Mutating a minibinder against phosphopantetheine adenylyltransferase

The target is phosphopantetheine adenylyltransferase from unclassified Gammaproteobacteria.

Target sequence: MKEKAMYPGSFDPFTKGHEDIVRRISNFFSEVIISVVDKPNKKILFSTKERVEMIESIFDDLPKIKVISYKGLTASFAKNNNISVMIRGIRSISDYEYEYDLAALNKQIAPNIETIFLSTSEKYKSISSSHVKELALLDGDVSKFLHPTVASKLVEKLGQINEN

Starting binder sequence: GPTKEEMVERIAKMSPEEREIVARVPETYAKGDDLTEEEEKMKKKVAGESDDYKGQPKAMLKAMIEVNKQEAEAAQ

Predicted starting complex, target first:
Amino acid sequence: MKEKAMYPGSFDPFTKGHEDIVRRISNFFSEVIISVVDKPNKKILFSTKERVEMIESIFDDLPKIKVISYKGLTASFAKNNNISVMIRGIRSISDYEYEYDLAALNKQIAPNIETIFLSTSEKYKSISSSHVKELALLDGDVSKFLHPTVASKLVEKLGQINEN
Amino acid sequence: GPTKEEMVERIAKMSPEEREIVARVPETYAKGDDLTEEEEKMKKKVAGESDDYKGQPKAMLKAMIEVNKQEAEAAQ
């Protein structure tokens, strides 16, 4: 029986880099749980509900992809929900060094968890949610980096902010 | 700022609830997010005030790992 995997993040917003990771792993697991962290943060552009709903729309055709929000420590959530695999994307060697130690702490908290690292596809290696938001603020074309639904929501959200 | 050994001692005195918040600090940095008020308060208790954005959370992470290791060994 294939295991369940979680893919945690802020996803503000979810990018094609994130989507690529999910689609690359989806055939190896019985369920992939895209797990949106829910916490107060002044720099988060989209509410937790907005982020969950946008991601759900991207994977509407793929029932094994679940989207949830969670509070608190990611490893505790994984333990309490019988999740055995955590997926983390890495874009650089310094990301890996930090993520390696974080995976060690997570293993102490949730002994049954394994962390799998995937390098970001070359096509998407230089993008992040922050980079995409900056590009949109400069009226740059975000369609290469965002699903059309997400791109539309980003432009709409930034237009509302600029009116004030 | 405090040494790793000082951080270990400070964390070892914390309740399980406090340690959960401490553990969120390096996780929040890994996500590229700003800390919540609760996380910032706990970071200051363990690691003091510093503008070393990545160095301080990494040191806290190593201290957390060490505390858990020491407690597991003591439970033998």
């Amino acid at each position: 029986m294939k295991e369940k995997a979680m893919y945690p993040g802020s996803f503000d917003p979810f990018t094609k880099g994130h989507e690529d990771i999910v689609r690359r792993i989806s055939n190896f697991f019985s369920e992939v749980i895209i797990s949106v962290v829910d916490k107060p943060n002044k720099k988060i552009l989209f509410s937790t509900k907005e982020r969950v709903e946008m991601i759900e729309s991207i994977f509407d055709d793929l029932p094994k992809i679940k989207v949830i929000s969670y509070k608190g420590l990611t490893a505790s959530f994984a333990k309490n929900n019988n999740i055995s695999v955590m997926i983390r994307g890495i874009r650089s060697i310094s990301d890996y060094e930090y993520e390696y130690d974080l995976a060690a702490l997570n293993k102490q908290i949730a002994p049954n968890i394994e962390t799998i690292f995937l390098s970001t596809s070359e096509k998407y290696k230089s993008i992040s949610s922050s980079h995409v938001k900056e590009l949109a603020l400069l009226d740059g074309d975000v369609s290469k980096f965002l699903h059309p639904t997400v791109a539309s929501k980003l432009v709409e959200k930034l237009g509302q902010i600029n009116e004030n | 700022g405090p040494t790793k050994e000082e951080m270990v001692e400070r964390i070892a005195k914390m309740s399980p609830e406090e340690r959960e918040i401490v553990a969120r600090v390096p996780e929040t940095y890994a996500k590229g997010d700003d800390l919540t008020e609760e996380e910032e308060k706990m970071k200051k208790k363990v690691a003091g005030e510093s503008d070393d954005y990545k160095g301080q959370p990494k040191a806290m992470l190593k201290a957390m790992i060490e505390v858990n290791k020491q407690e597991a060994e003591a439970a033998q």

Every structure and every effect on binding described here is a computational prediction, not a measurement.

Trial 1. Each trial mutates the binder and compares the result with the parent, the best design so far. Is binding to the target diminished in the Thr28Asn + Leu61Trp variant?

Prediction: Yes, greatly diminished. In the parent, Thr28 in helix 2 hydrogen-bonds to target Lys39, and Leu61 in helix 4 rests against target Asp101, Leu102 and Leu105. The variant cannot be placed reliably on the target. Tryptophan may be too bulky for the leucine's place, but the two mutations cannot be judged separately. The starting design remains the parent.

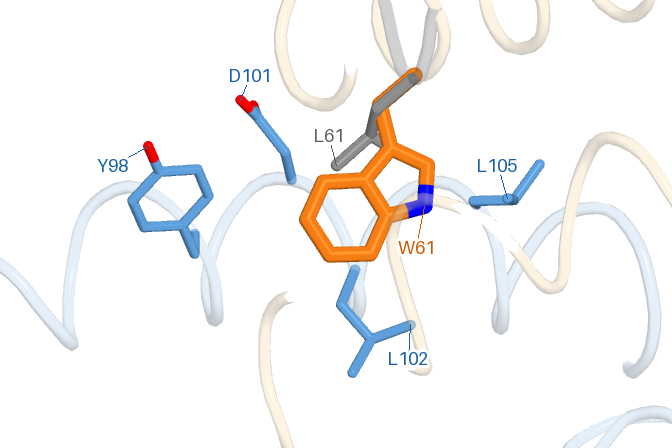
Leu61Trp beside target Tyr98, Asp101, Leu102 and Leu105, with the old side chain gray, the new one orange and target residues blue. Here and below, any dashes link polar atoms that lie close in one sampled model; the text follows the consensus of the predictions, so the two can differ.

Trial 2. Is binding gained or reduced with Ala30Thr?

Prediction: Sharply reduced. Ala30 in helix 2 sits against target Tyr98, whereas threonine only grazes target Arg91 and Asp95. The binder shifts: its Ala23 and Arg24 leave target Leu73, and its Glu20 meets target Leu105, Asn106 and Ile109. A branched side chain probably does not fit where the methyl group did. The mutation is dropped.

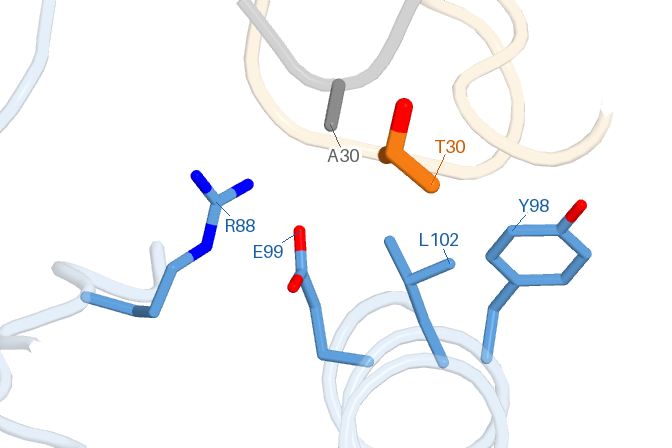
Ala30Thr with target Arg88, Tyr98, Glu99 and Leu102.

Trial 3. Does Lys31Phe weaken the interaction between the binder and the target?

Prediction: No, the interaction tightens. Lys31 in helix 2 lies against target Gly9 and Val37 and hydrogen-bonds to target Thr74. Phenylalanine gives up that bond, keeps the packing and also reaches target Pro8 and Arg88, while binder Ala30 gains a backbone hydrogen bond to Arg88. The ring likely fills this partly nonpolar site better and avoids a positive charge near the arginine. This variant becomes the parent.

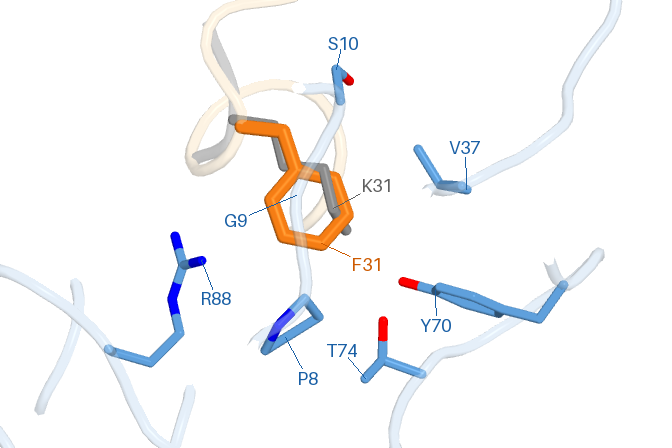
Lys31Phe among target Pro8, Gly9, Val37, Thr74 and Arg88.

Trial 4. Does the Pro26Leu + Met64Leu variant retain less affinity for the target than the parent?

Prediction: No, it holds more. Position 26 in helix 2 keeps its backbone hydrogen bond to target Tyr98, and position 64 in helix 4 still leans on target Leu105. Binder Lys58 trades contact with Tyr98 for a salt bridge to target Glu97, and binder Arg24 leaves target Gly72.

These contacts do not clearly explain the gain. Leucine suits a helix better than proline and is less floppy than methionine, but neither mutation is tested alone. Both join Phe31 in the new parent.

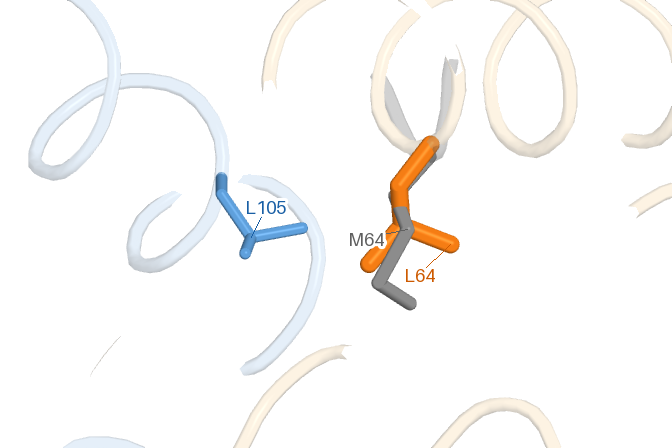
Met64Leu next to target Leu105.

Trial 5. Does the Lys58Arg + Gln70Arg variant bind the target less or more avidly than the parent?

Prediction: About equally avidly. In helix 4, Arg58 keeps the lysine's salt bridge to target Glu97, adds one to target Asp101 and lies against target Glu97 and Tyr98. Binder Lys62, however, loses its own bridge to Asp101. Position 70 makes no lasting target contact as either residue. The parent is retained.

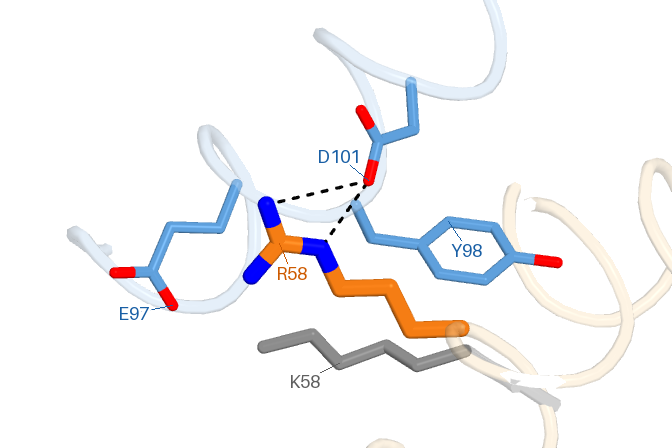
Lys58Arg facing target Glu97, Tyr98 and Asp101.

Trial 6. Should Lys58Arg on its own go into the affinity-maturation round?

Prediction: Optional; binding seems unaffected. Arginine again spans target Glu97 and Asp101 at the expense of binder Lys62, and binder Thr36 slips off target Lys39. The aspartate appears merely to change partners, which could explain the lack of net benefit. The parent keeps Lys58.

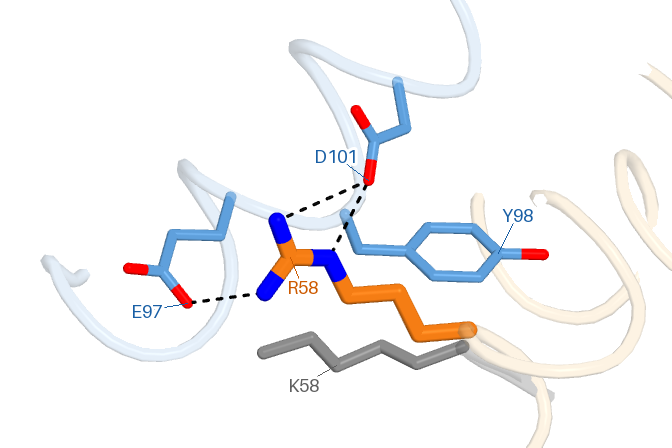
The single mutation Lys58Arg with target Glu97, Tyr98 and Asp101.

Trial 7. Is binding diminished in the Tyr53Glu + Lys69Ala variant?

Prediction: No, it is essentially undiminished. Loop position 53 has no persistent target contact before or after, and position 69 in helix 4 only brushes target Gln108 as either lysine or alanine. Both seem too peripheral for these changes in charge and size to matter. Neither is carried forward.

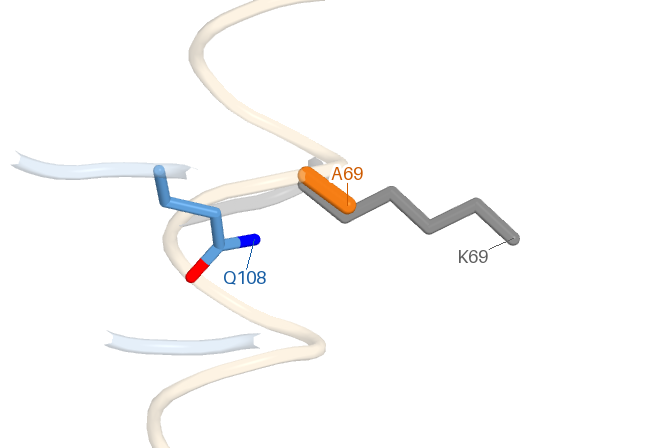
Lys69Ala near target Gln108.

Trial 8. Is binding gained or reduced with Thr28Asp + Lys58Asn?

Prediction: Neither; it is about unchanged. Asp28 replaces the threonine's hydrogen bond to target Lys39 with a salt bridge and packing, while binder Thr36 loses touch with that lysine. The shorter, neutral Asn58 gives up the bridge to target Glu97 and just skims target Tyr98. A gain may offset a loss, or both may be minor. The parent stands.

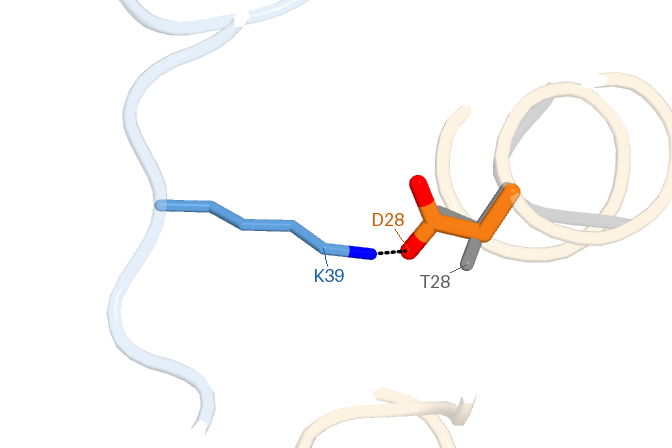
Thr28Asp beside target Lys39.

Trial 9. Does Glu27Asn + Tyr29His weaken the interaction?

Prediction: No, the interaction is essentially unaffected. In helix 2, Asn27 packs less than glutamate but preserves the hydrogen bonding to target Thr74, including its backbone. His29 rests on target Tyr98 as the tyrosine did. Elsewhere, binder Asp34 gains a salt bridge to target Lys43, and binder Pro57 leaves Tyr98. Hydrogen bonding at 27 and a ring at 29 may be enough to maintain the fit. The mutations are not kept.

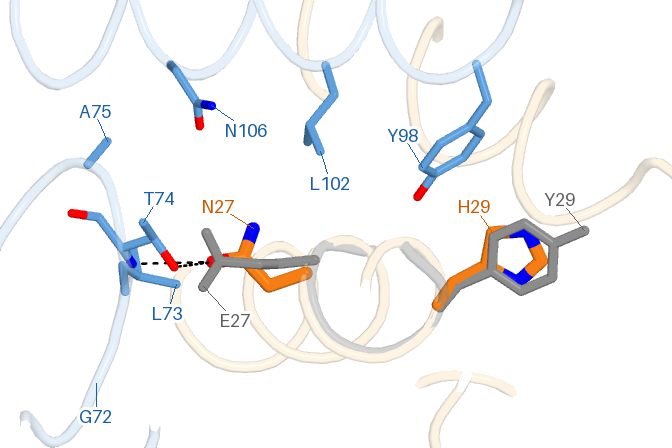
Glu27Asn + Tyr29His with nearby target residues including Leu73, Thr74, Tyr98 and Leu102.

Trial 10. Does the Lys43Phe variant retain less affinity than the parent?

Prediction: No, it retains about the same. The binder's Lys43, in helix 3, does not engage the target, and neither does phenylalanine. Binder Pro57 loses contact with target Tyr98 without evident cost. Unlike the ring at 31, this one has no target surface to cover, and it is not adopted.

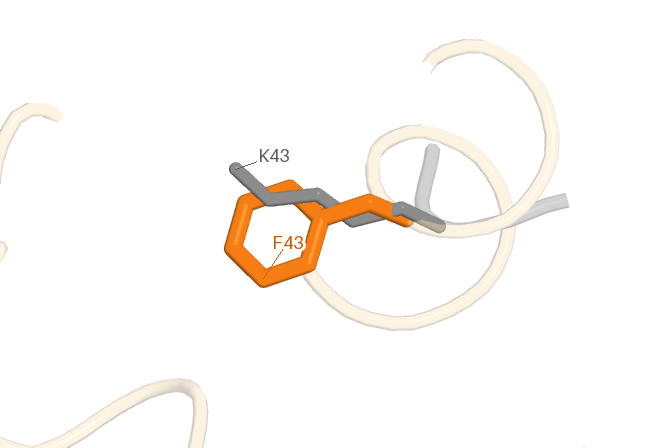
Lys43Phe, with no target residue close enough to draw.

Trial 11. Does the Glu39Arg + Pro57Ser variant bind less or more avidly than the parent?

Prediction: Far less avidly. In the parent, binder Glu39 in helix 3 forms a salt bridge with target Lys39, and Pro57 in helix 4 touches target Tyr98. No dependable binding arrangement emerges for the variant. Arginine could repel the target's lysine, and serine removes a rigid, nonpolar ring, so either might contribute. Both are discarded.

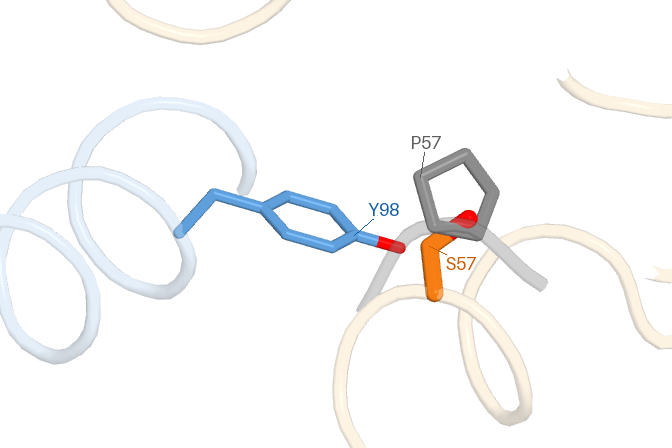
Pro57Ser near target Tyr98.

Trial 12. Should Ile65Glu go into the affinity-maturation round?

Prediction: No; it seems to undermine binding. Ile65 in helix 4 packs against target Asp101 and Leu105. Glutamate loses that packing and keeps only the backbone hydrogen bond to target Gln108. Binder Leu61 also comes off Leu105, and binder Lys58 switches from target Glu97 to Asp101. A carboxylate is probably a poor match for a site between a leucine and another acid. Ile65 stays.

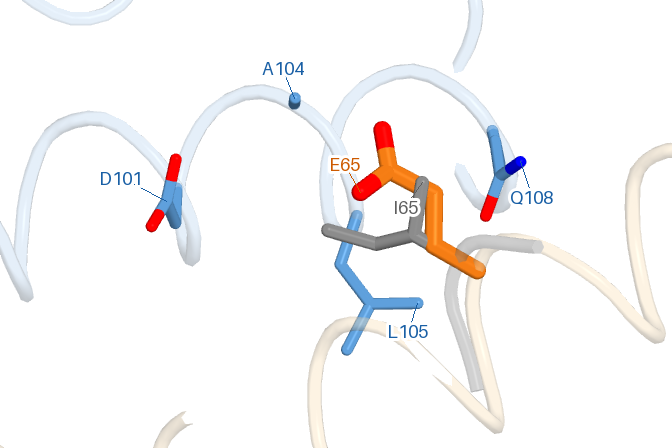
Ile65Glu with target Asp101, Ala104, Leu105 and Gln108.

Trial 13. Is binding diminished in the Arg24Asn + Asp34Glu variant?

Prediction: No, it stays about level. Asn24 in helix 2 contacts target Leu73 as arginine did. In the loop, Glu34 keeps the aspartate's packing on target Lys43 and adds a salt bridge to it, plus a backbone hydrogen bond to target Asn41. Binder Tyr29 loses target Tyr98. The new polar contacts may be worth little if water competes for them. The parent is unchanged.

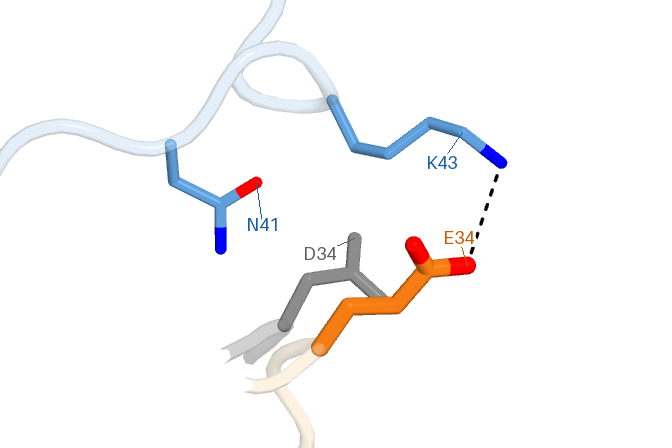
Asp34Glu beside target Asn41 and Lys43.

Trial 14. Is binding gained or reduced with Glu39Lys?

Prediction: Reduced. The salt bridge to target Lys39 disappears, and the new lysine finds no stable partner on the target. Binder Thr28 and Thr36 lose their hold on target Lys39 too. The acid likely helps keep that lysine against the binder, which a positive charge cannot do. This also makes Glu39Arg a plausible contributor in trial 11. Glu39 is retained.

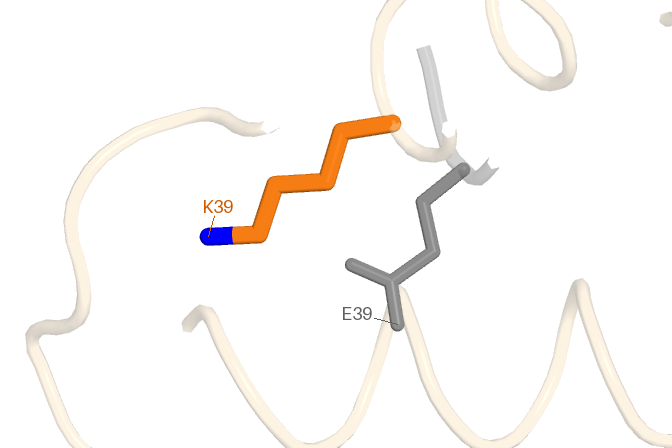
Glu39Lys, with the old binder laid onto the new pose and no target residue close enough to draw.

Trial 15. Does Tyr53Glu alone weaken the interaction?

Prediction: No, the interaction is much the same. As in trial 7, neither the ring nor the acid at this loop position makes steady contact with the target, so there appears to be little to gain or lose. The parent keeps Tyr53.

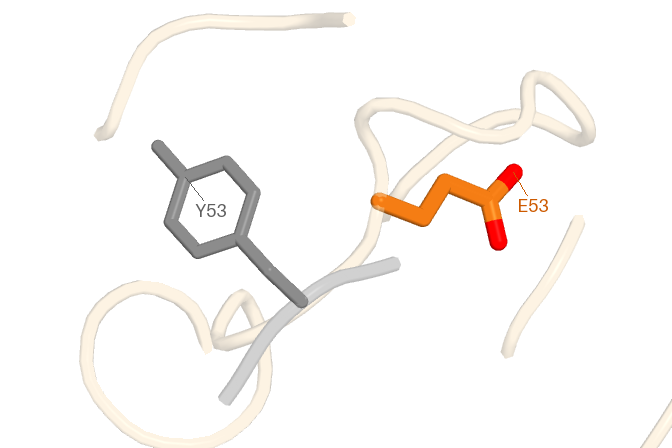
Tyr53Glu, with the old binder laid onto the new pose and no target residue near enough to show.

Trial 16. Does the Lys54Glu variant retain less affinity than the parent?

Prediction: No, it retains roughly as much. Neither side chain at this loop position engages the target. In contrast to position 39, reversing the charge breaks no salt bridge across the interface, which probably explains the tolerance. The mutation is left out.

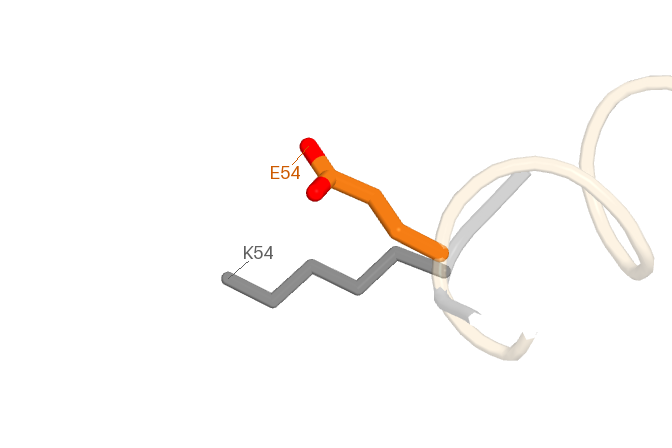
Lys54Glu, with no target residue in drawing range.

Trial 17. Does the Lys62Trp variant bind less or more avidly than the parent?

Prediction: About equally avidly. Lys62 in helix 4 forms a salt bridge with target Asp101, and tryptophan loses it without settling on the target. That bridge therefore seems dispensable, in keeping with its harmless loss in trials 5 and 6. The parent carries on.

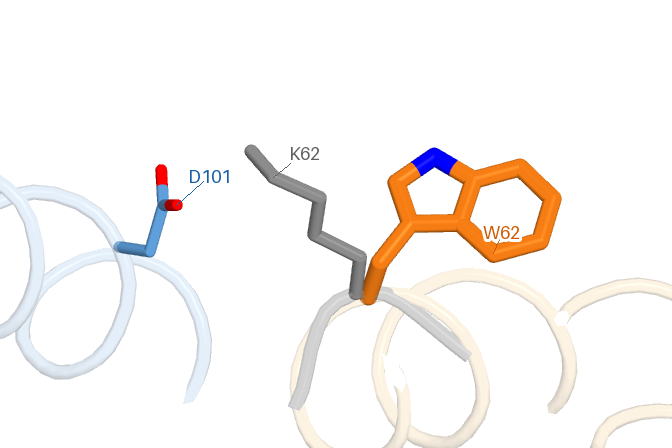
Lys62Trp near target Asp101.

Trial 18. Should Phe31Ala + Glu39Val go into the affinity-maturation round?

Prediction: No; it seems to undermine binding severely. Alanine cannot reach target Pro8, Gly9, Val37 or Arg88 as the ring did, and valine cannot form the salt bridge to target Lys39. Binder Ala30 loses its backbone hydrogen bond to Arg88, and binder Thr36 leaves target Lys39. Trials 3 and 14 suggest that both positions matter, though their shares in this loss are unknown. Neither mutation is kept.

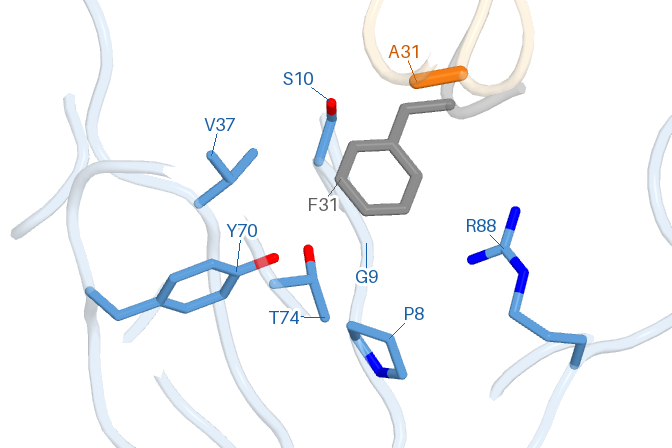
Phe31Ala among target Pro8, Gly9, Val37, Thr74 and Arg88.

Trial 19. Is binding diminished in the Arg24Tyr variant?

Prediction: No, it is about the same. Tyrosine keeps the arginine's contact with target Leu73 and extends to target Gly72, while binder Glu20 comes off Leu73 and binder Thr36 off target Lys39. Taken with Asn24 in trial 13, this suggests an undemanding position. The parent is retained.

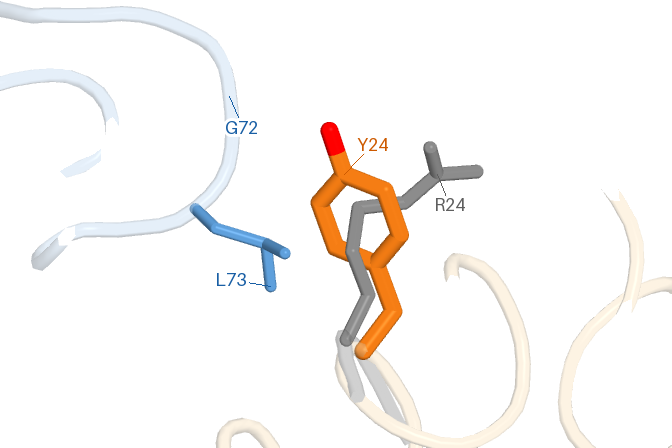
Arg24Tyr against target Gly72 and Leu73.

The best design overall is the parent made in trial 4, carrying Pro26Leu + Lys31Phe + Met64Leu. It is predicted to bind far better than the starting design, with a confidently modelled interface.

Final binder sequence: GPTKEEMVERIAKMSPEEREIVARVLETYAFGDDLTEEEEKMKKKVAGESDDYKGQPKAMLKALIEVNKQEAEAAQ

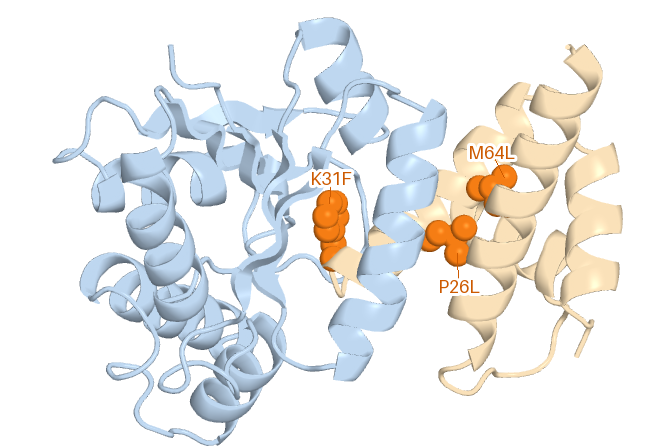
The whole final complex, with the target pale blue, the binder pale orange and the side chains that differ from the start as orange spheres.

For this target, the predictions favor a binder whose helix 2 presents an aromatic ring at 31 to target Pro8, Gly9, Val37 and Arg88, a small alanine at 30 to target Tyr98, and a hydrogen-bonding side chain at 27 to target Thr74. In helix 3 they favor an acid at 39 opposite target Lys39. In helix 4 they favor nonpolar packing around target Leu105 by Leu61, Leu64 and Ile65, of which only Ile65 is tested alone. Leu26 and Leu64 are supported as a pair.

The predictions argue against threonine at 30, a positive charge at 39 and an acid at 65. Tryptophan at 61 and alanine at 31 are suspect, though each is tried only alongside another mutation. Extra salt bridges from binder positions 28, 34 and 58 bring no net predicted gain in the variants tried, and binder positions 24, 43, 53, 54, 62, 69 and 70 tolerate the substitutions made there.